Mutations at the interface between a nanobody and an archaeal sulfur carrier protein

A phenylalanine on a β-strand, with a methionine and a valine nearby, marks a hydrophobic patch on the molybdopterin synthase sulfur carrier subunit from Euryarchaeota. This protein is the target, and the binder is a nanobody modelled against the patch and its surrounding loops. All structures and effects described here come from a structural model, so they are plausible predictions that no experiment has verified.

The target sequence is: MKITIICYARFRDIFGEETPVDLPESASILDAVRNLASTAGSDAELLLNSEGLIQEYVMMVYQGTRILPAEAGSITLTDGETITLFPPVSGG

The starting nanobody sequence is: QLQLVESGGGLVQAGGSMRLSCAASGSIINILLGWHRQAPGKQRELVAAILDDSTDYDDSVKGRFTISRDNTKNTVYLQMNSLKVEDTAVYYCARIVNLRTGRAYWGQGTQVTVSS

Co-folded model of the target and the binder:
């Protein structure tokens, strides 16, 4: 199953604008983010905490709507779908 | 189904400014929205995207264009400054589903023409 992870802002510069990810059938959004993080070296901590869960500050979009990081493990992907990641807004 | 209507386009001289508006038929909270543009003979390309307070821009417009929103008016804006002739295009507001393939729910578009 092929999924594309789209990254915005500083995540685009760190993880790439578009990253194809190969996953087993019925993989979750959490599985997709873990796969991306597995190739990021020390930058993986920007996406995942020490328990392998998505950092609460990561903004995520699935099918055009924002989802919470806590929901990522329960949402199953299908071939050709995308997940979009935004870092939090700094300052303000 | 969320409907999107663009306005604010027109003719402007190079170096000028223009503000586009995109009125949505419903709430824009938690929805990934953006502006795309299509010049004659070219593919539609992402210009700017916004999710809540987070924004991103194509490198060609960074520093010149600002995407913003007003949740109480269900409206997204694109402030365009220091306009160049190459910015001439039809500008579309979109609810973005898949940025890589360009899958989105589109407005009808508004023409922006930048003259030298």
């Amino acid at each position: 199953m092929k999924i594309t992870i789209i990254c915005y802002a500083r995540f685009r510069d760190i993880f790439g604008e578009e990253t194809p990810v190969d996953l087993p059938e019925s993989a979750s959004i959490l599985d997709a983010v873990r796969n991306l993080a597995s190739t990021a070296g020390s930058d993986a901590e920007l996406l995942l905490n020490s328990e392998g869960l998505i950092q609460e500050y990561v903004m995520m979009v699935y099918q055009g709507t924002r989802i919470l990081p806590a929901e990522a493990g329960s949402i199953t992907l299908t071939d050709g779908e995308t997940i979009t990641l935004f870092p939090p807004v700094s300052g303000g | 189904q969320l409907q999107l209507v663009e306005s604010g386009g027109g003719l402007v001289q190079a170096g000028g400014s223009m503000r586009l508006s995109c009125a949505a038929s419903g709430s824009i909270i938690n929805i990934l929205l953006g502006w795309h543009r299509q010049a004659p003979g070219k593919q539609r390309e992402l210009v700017a995207a916004i999710l809540d307070d987070s924004t991103d821009y194509d490198d060609s417009v960074k520093g010149r264009f600002t995407i913003s929103r007003d949740n109480t008016k269900n409206t997204v804006y694109l402030q365009m400054n220091s306009l160049k002739v190459e910015d001439t295009a039809v500008y579309y507001c979109a609810r973005i589903v898949n940025l890589r393939t360009g899958r989105a729910y589109w407005g009808q578009g508004t023409q922006v023409t930048v003259s030298s």

Residues are numbered sequentially along each chain rather than by an antibody scheme. The target's patch comprises F86, M59 and V61, and the site extends to Y8, R12 and the loop from Q63 to R66. Each trial mutates the best design so far, called the parent sequence, and is compared with it.

The first trial makes I31T/S54I. In CDR1, I31 only grazes target G64, while S54 in CDR2 rests on target M59 and F86 and hydrogen bonds to the backbone of P87. The pair is predicted to impair binding. The nanobody can no longer be placed with confidence. Isoleucine may crowd the space at position 54, although either mutation could be responsible.

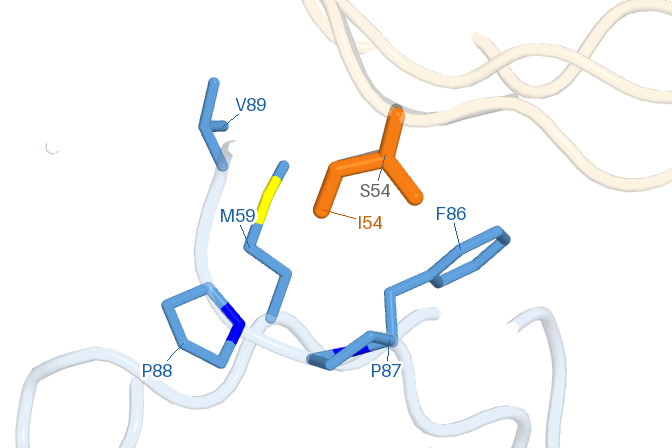
S54I beside target M59, F86 and P87, with the old side chain in gray, the new one in orange and target residues in blue. Each close-up shows one of several predicted models, with close polar atoms joined by dashes; only those that persist from model to model count as bonds in the text.

R100S shortens a CDR3 arginine that lies against target T4 and hydrogen bonds to it. Predicted binding is essentially unchanged, and the parent sequence stays. The serine only brushes target T4, G80, E81 and T82, and binder D52 leaves target M59. The arginine's contacts with T4 therefore seem to contribute little.

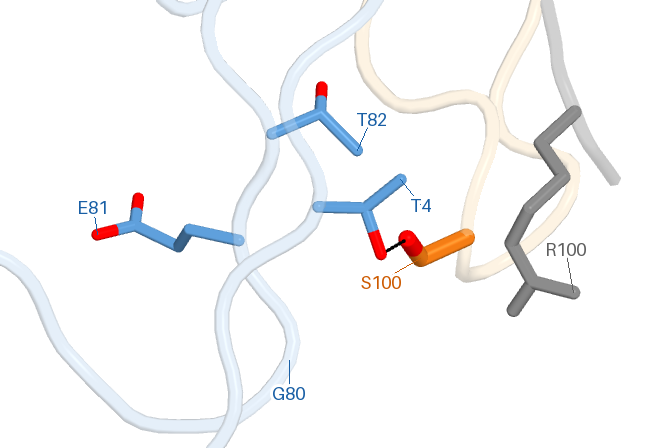
R100S near target T4, G80, E81 and T82, with the old binder laid onto the new pose.

D52W replaces a CDR2 aspartate that touches target M59 and forms a salt bridge with target R66. The model predicts impaired binding and gives no reliable arrangement of the complex. Tryptophan cannot balance the arginine's charge, and its bulk may also be hard to accommodate at the edge of the patch.

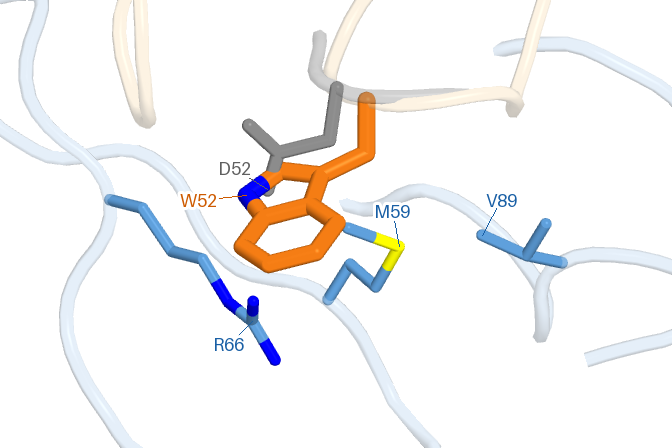
D52W with target M59, R66 and V89.

The neighbouring mutation L51W changes a leucine that sits directly on target M59, V61 and F86. It is predicted to impair binding, and no dependable pose emerges. Both side chains are hydrophobic, so the likely difficulty is fitting a broad, rigid indole into the space that leucine occupies.

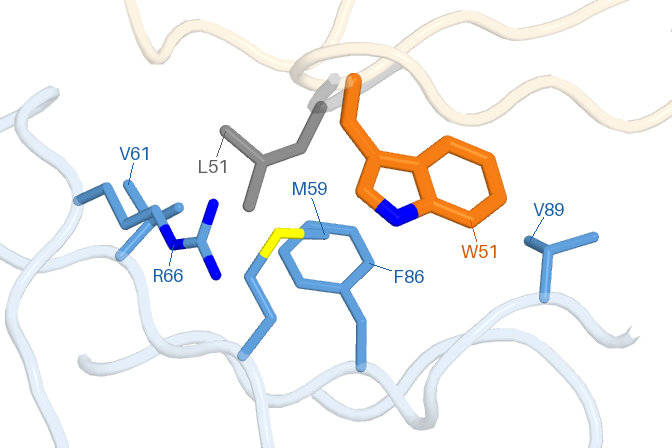
L51W among target M59, V61, R66 and F86.

L32M alters the CDR1 leucine that covers target V61 and F86 and shares a backbone hydrogen bond with target G64. Binding is predicted to be impaired, with the nanobody's position left uncertain. Methionine is similar in volume but unbranched and more flexible, which suggests that this part of the patch is sensitive to shape.

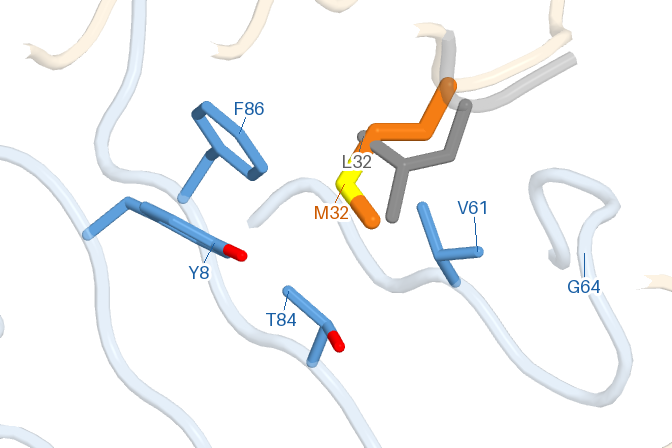
L32M with target Y8, V61, G64, T84 and F86.

Y57D introduces a negative charge in place of a CDR2 tyrosine that scarcely reaches target R12. It has no appreciable effect on predicted binding and is not kept. The aspartate is just as marginal to R12, and binder D52 loses its contact with target M59. Position 57 appears too peripheral for the opposite charges to form a useful pair.

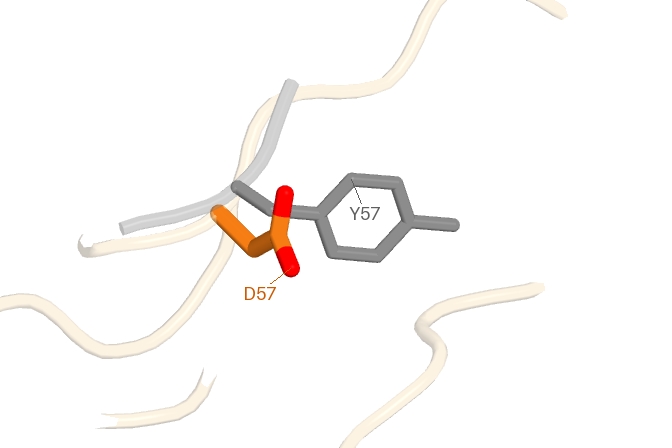
Y57D on the nanobody, with no target residue close enough to be drawn.

S54T adds a methyl group to the serine that meets target M59, F86 and the backbone of P87. This mutation is predicted to impair binding, and the model cannot settle on a pose. Because threonine retains a hydroxyl, the branch at its β-carbon is the probable obstacle, a feature shared by the isoleucine tried earlier.

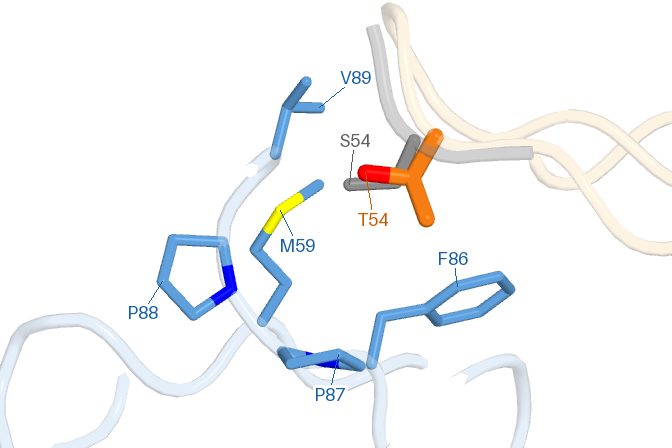
S54T beside target M59, F86, P87, P88 and V89.

D53L places a hydrophobic side chain where a CDR2 aspartate leans on target V89. Predicted binding stays about level, so the parent sequence is retained. Leucine still contacts V89, but binder L32 loses its backbone hydrogen bond to target G64, and binder L51 and D52 both part from target M59. Any benefit of the nonpolar pairing may be cancelled by these losses.

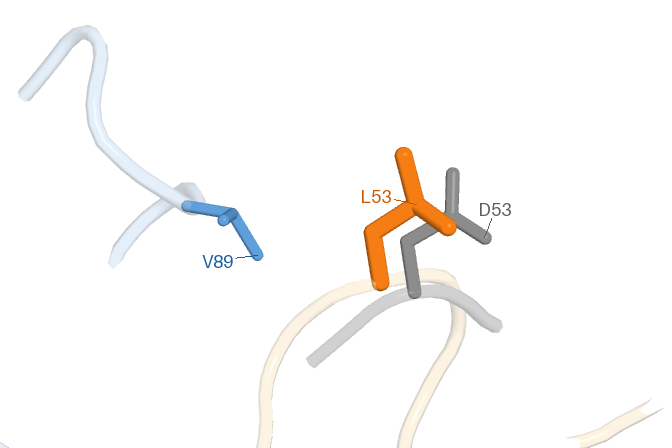
D53L next to target V89.

N30G/L51V shrinks two side chains. In CDR1, N30 lies against target R66 and shares a backbone hydrogen bond with it, while L51 covers target M59, V61 and F86. Together the mutations are predicted to improve binding greatly, and this design becomes the parent sequence. G30 keeps the backbone bond and V51 still reaches the same patch residues, although binder D52 leaves target M59 and binder S54 loses its bond to target P87. These contacts do not explain the gain. Valine may fit the patch more comfortably, or glycine may relax CDR1, but the trial cannot separate the two.

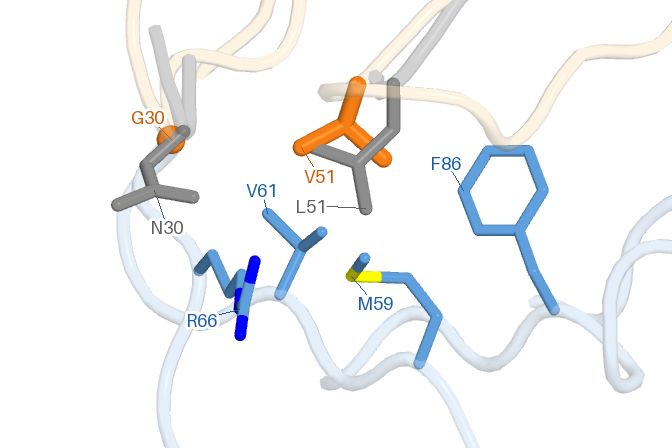
L51V and N30G with target M59, V61, R66 and F86.

D56T changes a CDR2 aspartate that lies against target Y8, hydrogen bonds to the backbone of A9 and forms a salt bridge with R12. The prediction is a severe impairment of binding. Threonine retains only a faint contact with Y8. Binder L32, N98 and L99 also lose contacts with target F86, G80 and I6, respectively, though binder D52 regains target M59. The carboxylate probably anchors this side of the interface by satisfying a backbone amide and a positive charge at once.

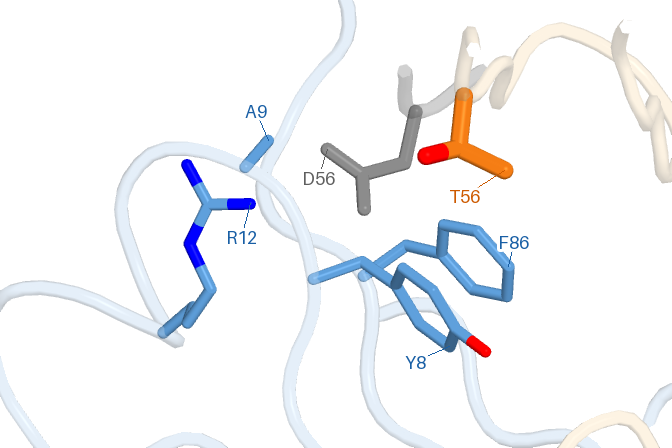
D56T with target Y8, A9, R12 and F86.

S54A removes the hydroxyl from a serine that, in the current parent sequence, touches target M59 and F86 without bonding to P87. It is predicted to impair binding. Alanine keeps the same neighbours, so the contacts offer no clear cause. Taken with the threonine and isoleucine variants, the result suggests that both the small size and the polarity of serine suit this position.

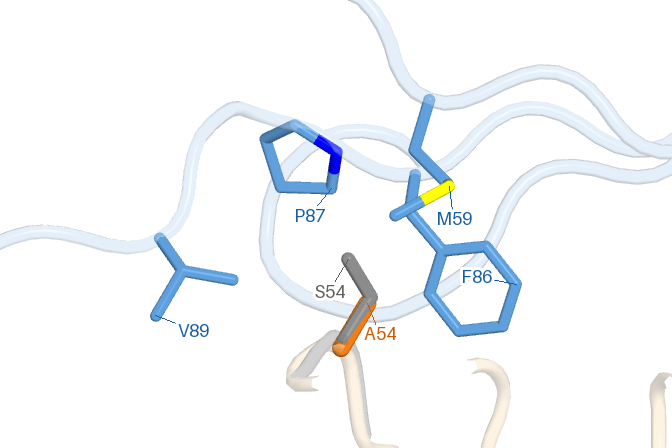
S54A beside target M59, F86, P87 and V89.

L32T/L99I exchanges two leucines for β-branched residues. L32 contacts target V61, G64 and F86, and L99 in CDR3 rests on target I6 and Y8. The combination is predicted to impair binding strongly, leaving no trustworthy model of the interface. A shorter, polar residue at position 32 would cover the patch poorly, in keeping with the sensitivity seen for L32M, but L99I may contribute too.

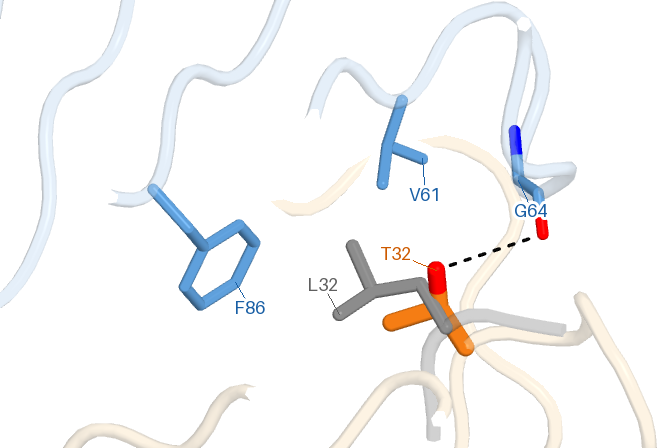
L32T with target V61, G64 and F86.

D56W puts an aromatic ring system in place of the aspartate that engages target Y8, A9 and R12. Binding is predicted to be greatly impaired, and the complex has no well-defined pose. Threonine and tryptophan differ widely in size, so their shared lack of a carboxylate is the simplest explanation for both results.

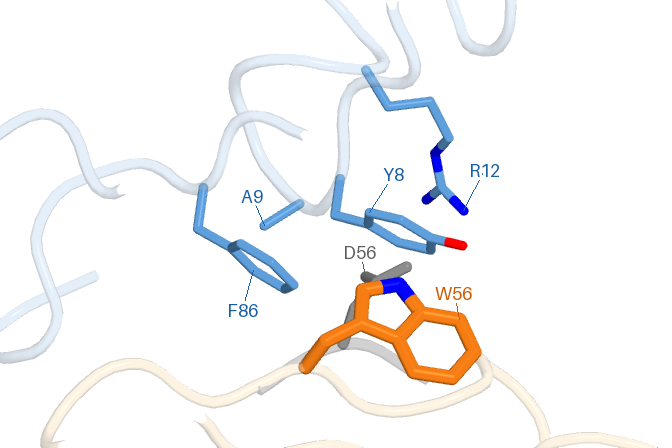
D56W among target Y8, A9, R12 and F86.

R103L removes a positive charge from a CDR3 position that has no consistent contact with the target. The mutation is predicted to improve binding and joins N30G/L51V in the parent sequence. Leucine makes no lasting contact either, while binder D52 regains target M59 and binder L99 loses target I6. The benefit is presumably indirect, perhaps through loop conformation or overall charge, and the contacts leave its cause open.

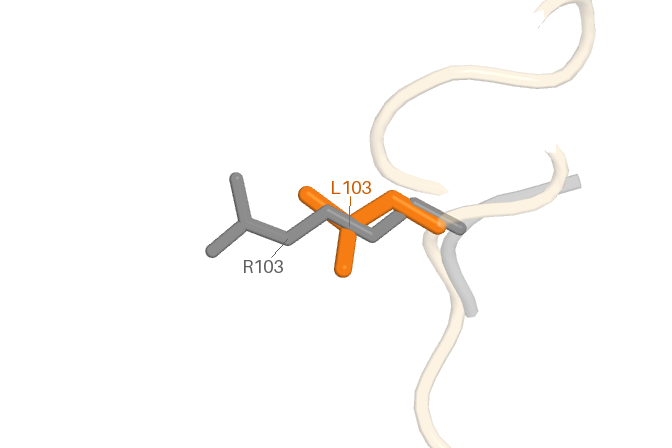
R103L on the nanobody, with no target residue near enough to be shown.

I29W/R95Q alters both a CDR1 isoleucine that skims target R66 and a CDR3 arginine that hydrogen bonds to target T65. A large impairment of binding is predicted. W29 lies against R66, but Q95 only brushes target G64 and T65. Elsewhere, binder D56 gains packing against target A9 and binder L32 loses packing against target G64. Glutamine may be too short to preserve the arginine's hydrogen bond, although a cost from the tryptophan cannot be excluded.

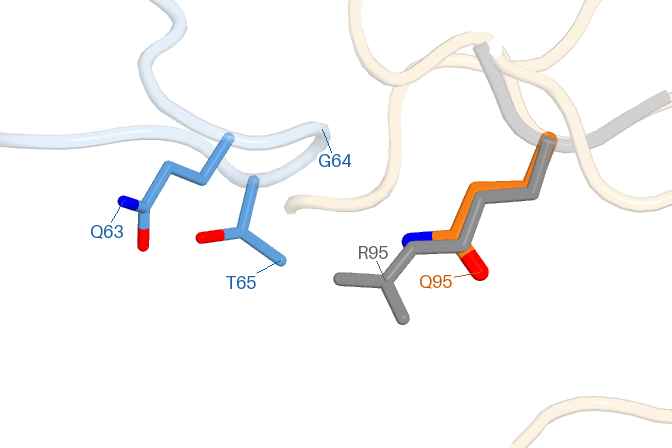
R95Q beside target Q63, G64 and T65.

I31F/D52F introduces two phenylalanines. I31 lightly touches target G64 and T65, whereas D52 contacts target M59 and pairs with R66. The model predicts sharply impaired binding and cannot place the nanobody reliably. As with D52W, an aromatic residue at position 52 gives up the salt bridge, which is a plausible cause, though the share of I31F is unknown.

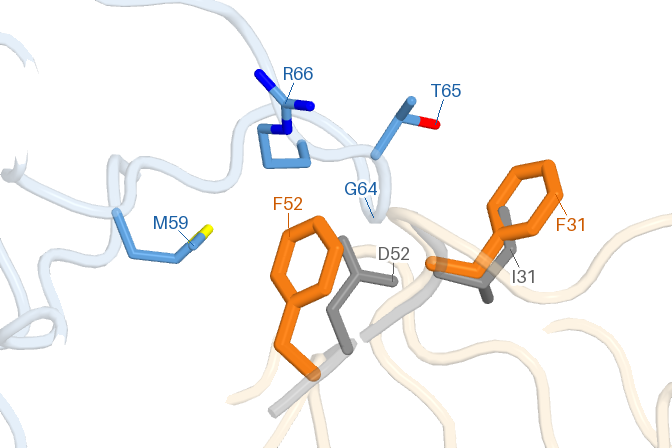
D52F and I31F with target M59, G64, T65 and R66.

N98G removes a CDR3 side chain at a position that rests on target T82 and hydrogen bonds to the backbone of G80. It is predicted to improve binding and is carried into the parent sequence. Glycine itself only grazes target I6, T82 and T84, but binder R95, L99 and D56 gain packing against target G64, I6 and A9, respectively. Binder R100 lets go of target T4, and binder L32 stops packing against target G64. The backbone freedom of glycine may allow CDR3 to settle into a more favourable arrangement.

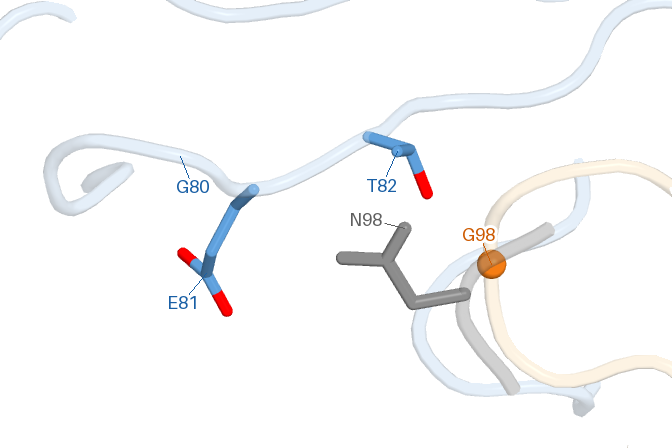
N98G near target G80, E81 and T82.

R95G removes the arginine side chain at a position that now lies along target G64 and hydrogen bonds to T65 and the backbone of Q63. This is predicted to impair binding severely. Glycine has no persistent contact with the target, and nothing is gained elsewhere. The arginine's reach and hydrogen bond donors therefore seem important for holding this target loop, which also fits the trial containing R95Q.

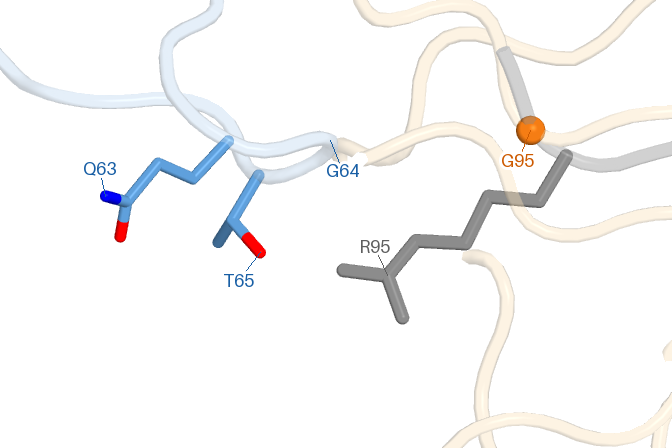
R95G with target Q63, G64 and T65.

I31L moves the branch point of a side chain that sits at the fringe of target G64 and T65. Predicted binding is much the same, and the mutation is not adopted. Leucine touches those residues just as lightly, while binder L32 gains a contact with target Y8. Position 31 apparently tolerates a conservative exchange because it takes little part in the interface.

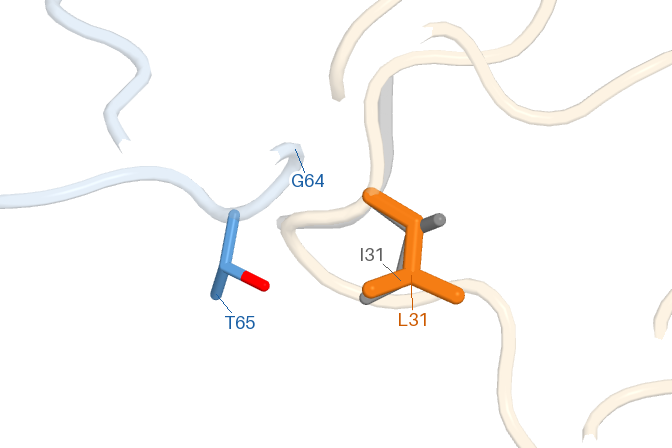
I31L beside target G64 and T65.

The best design overall carries N30G/L51V/N98G/R103L. Its interface is modelled with confidence, and the mutations together are predicted to improve binding greatly over the starting nanobody.

Its sequence is: QLQLVESGGGLVQAGGSMRLSCAASGSIIGILLGWHRQAPGKQRELVAAIVDDSTDYDDSVKGRFTISRDNTKNTVYLQMNSLKVEDTAVYYCARIVGLRTGLAYWGQGTQVTVSS

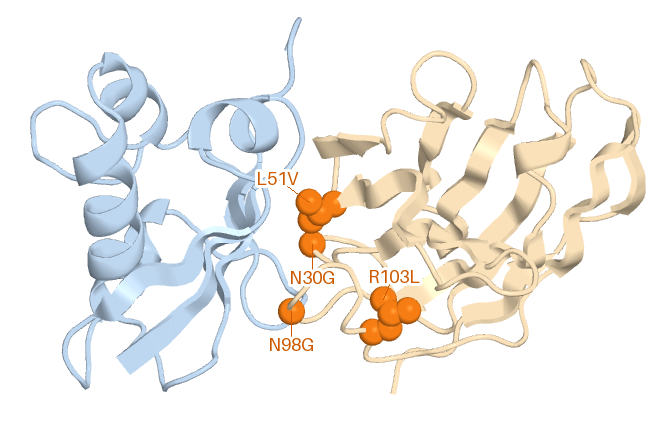
The whole final complex, with the target in pale blue, the binder in pale orange and side chains that differ from the start as orange spheres.

The predictions favour a binder that covers target M59, V61 and F86 with modestly sized aliphatic side chains, namely leucine at position 32 and valine at 51, with serine alongside at 54. The valine is supported only in combination with glycine at 30. Around this core, the preferred polar residues are aspartate at 52 for target R66, aspartate at 56 for target R12 and the backbone of A9, and arginine at 95 for the target loop from Q63 to T65. Backbone hydrogen bonds from binder positions 30 and 32 also hold target R66 and G64.

In CDR3, the model favours glycine at 98 and leucine at 103, probably for indirect reasons. In the best design, binder L99 rests on target T4 and I6, and binder R100 forms a salt bridge with target E17, a pairing absent when R100S is tested and so of unknown value. Binder positions 31, 53 and 57 each tolerate a substitution without predicted gain. The changes the predictions advise against are large aromatic residues at 51, 52 or 56, replacement of the leucine at 32 or the serine at 54 even by close relatives, and removal of the charged side chains at 52, 56 and 95.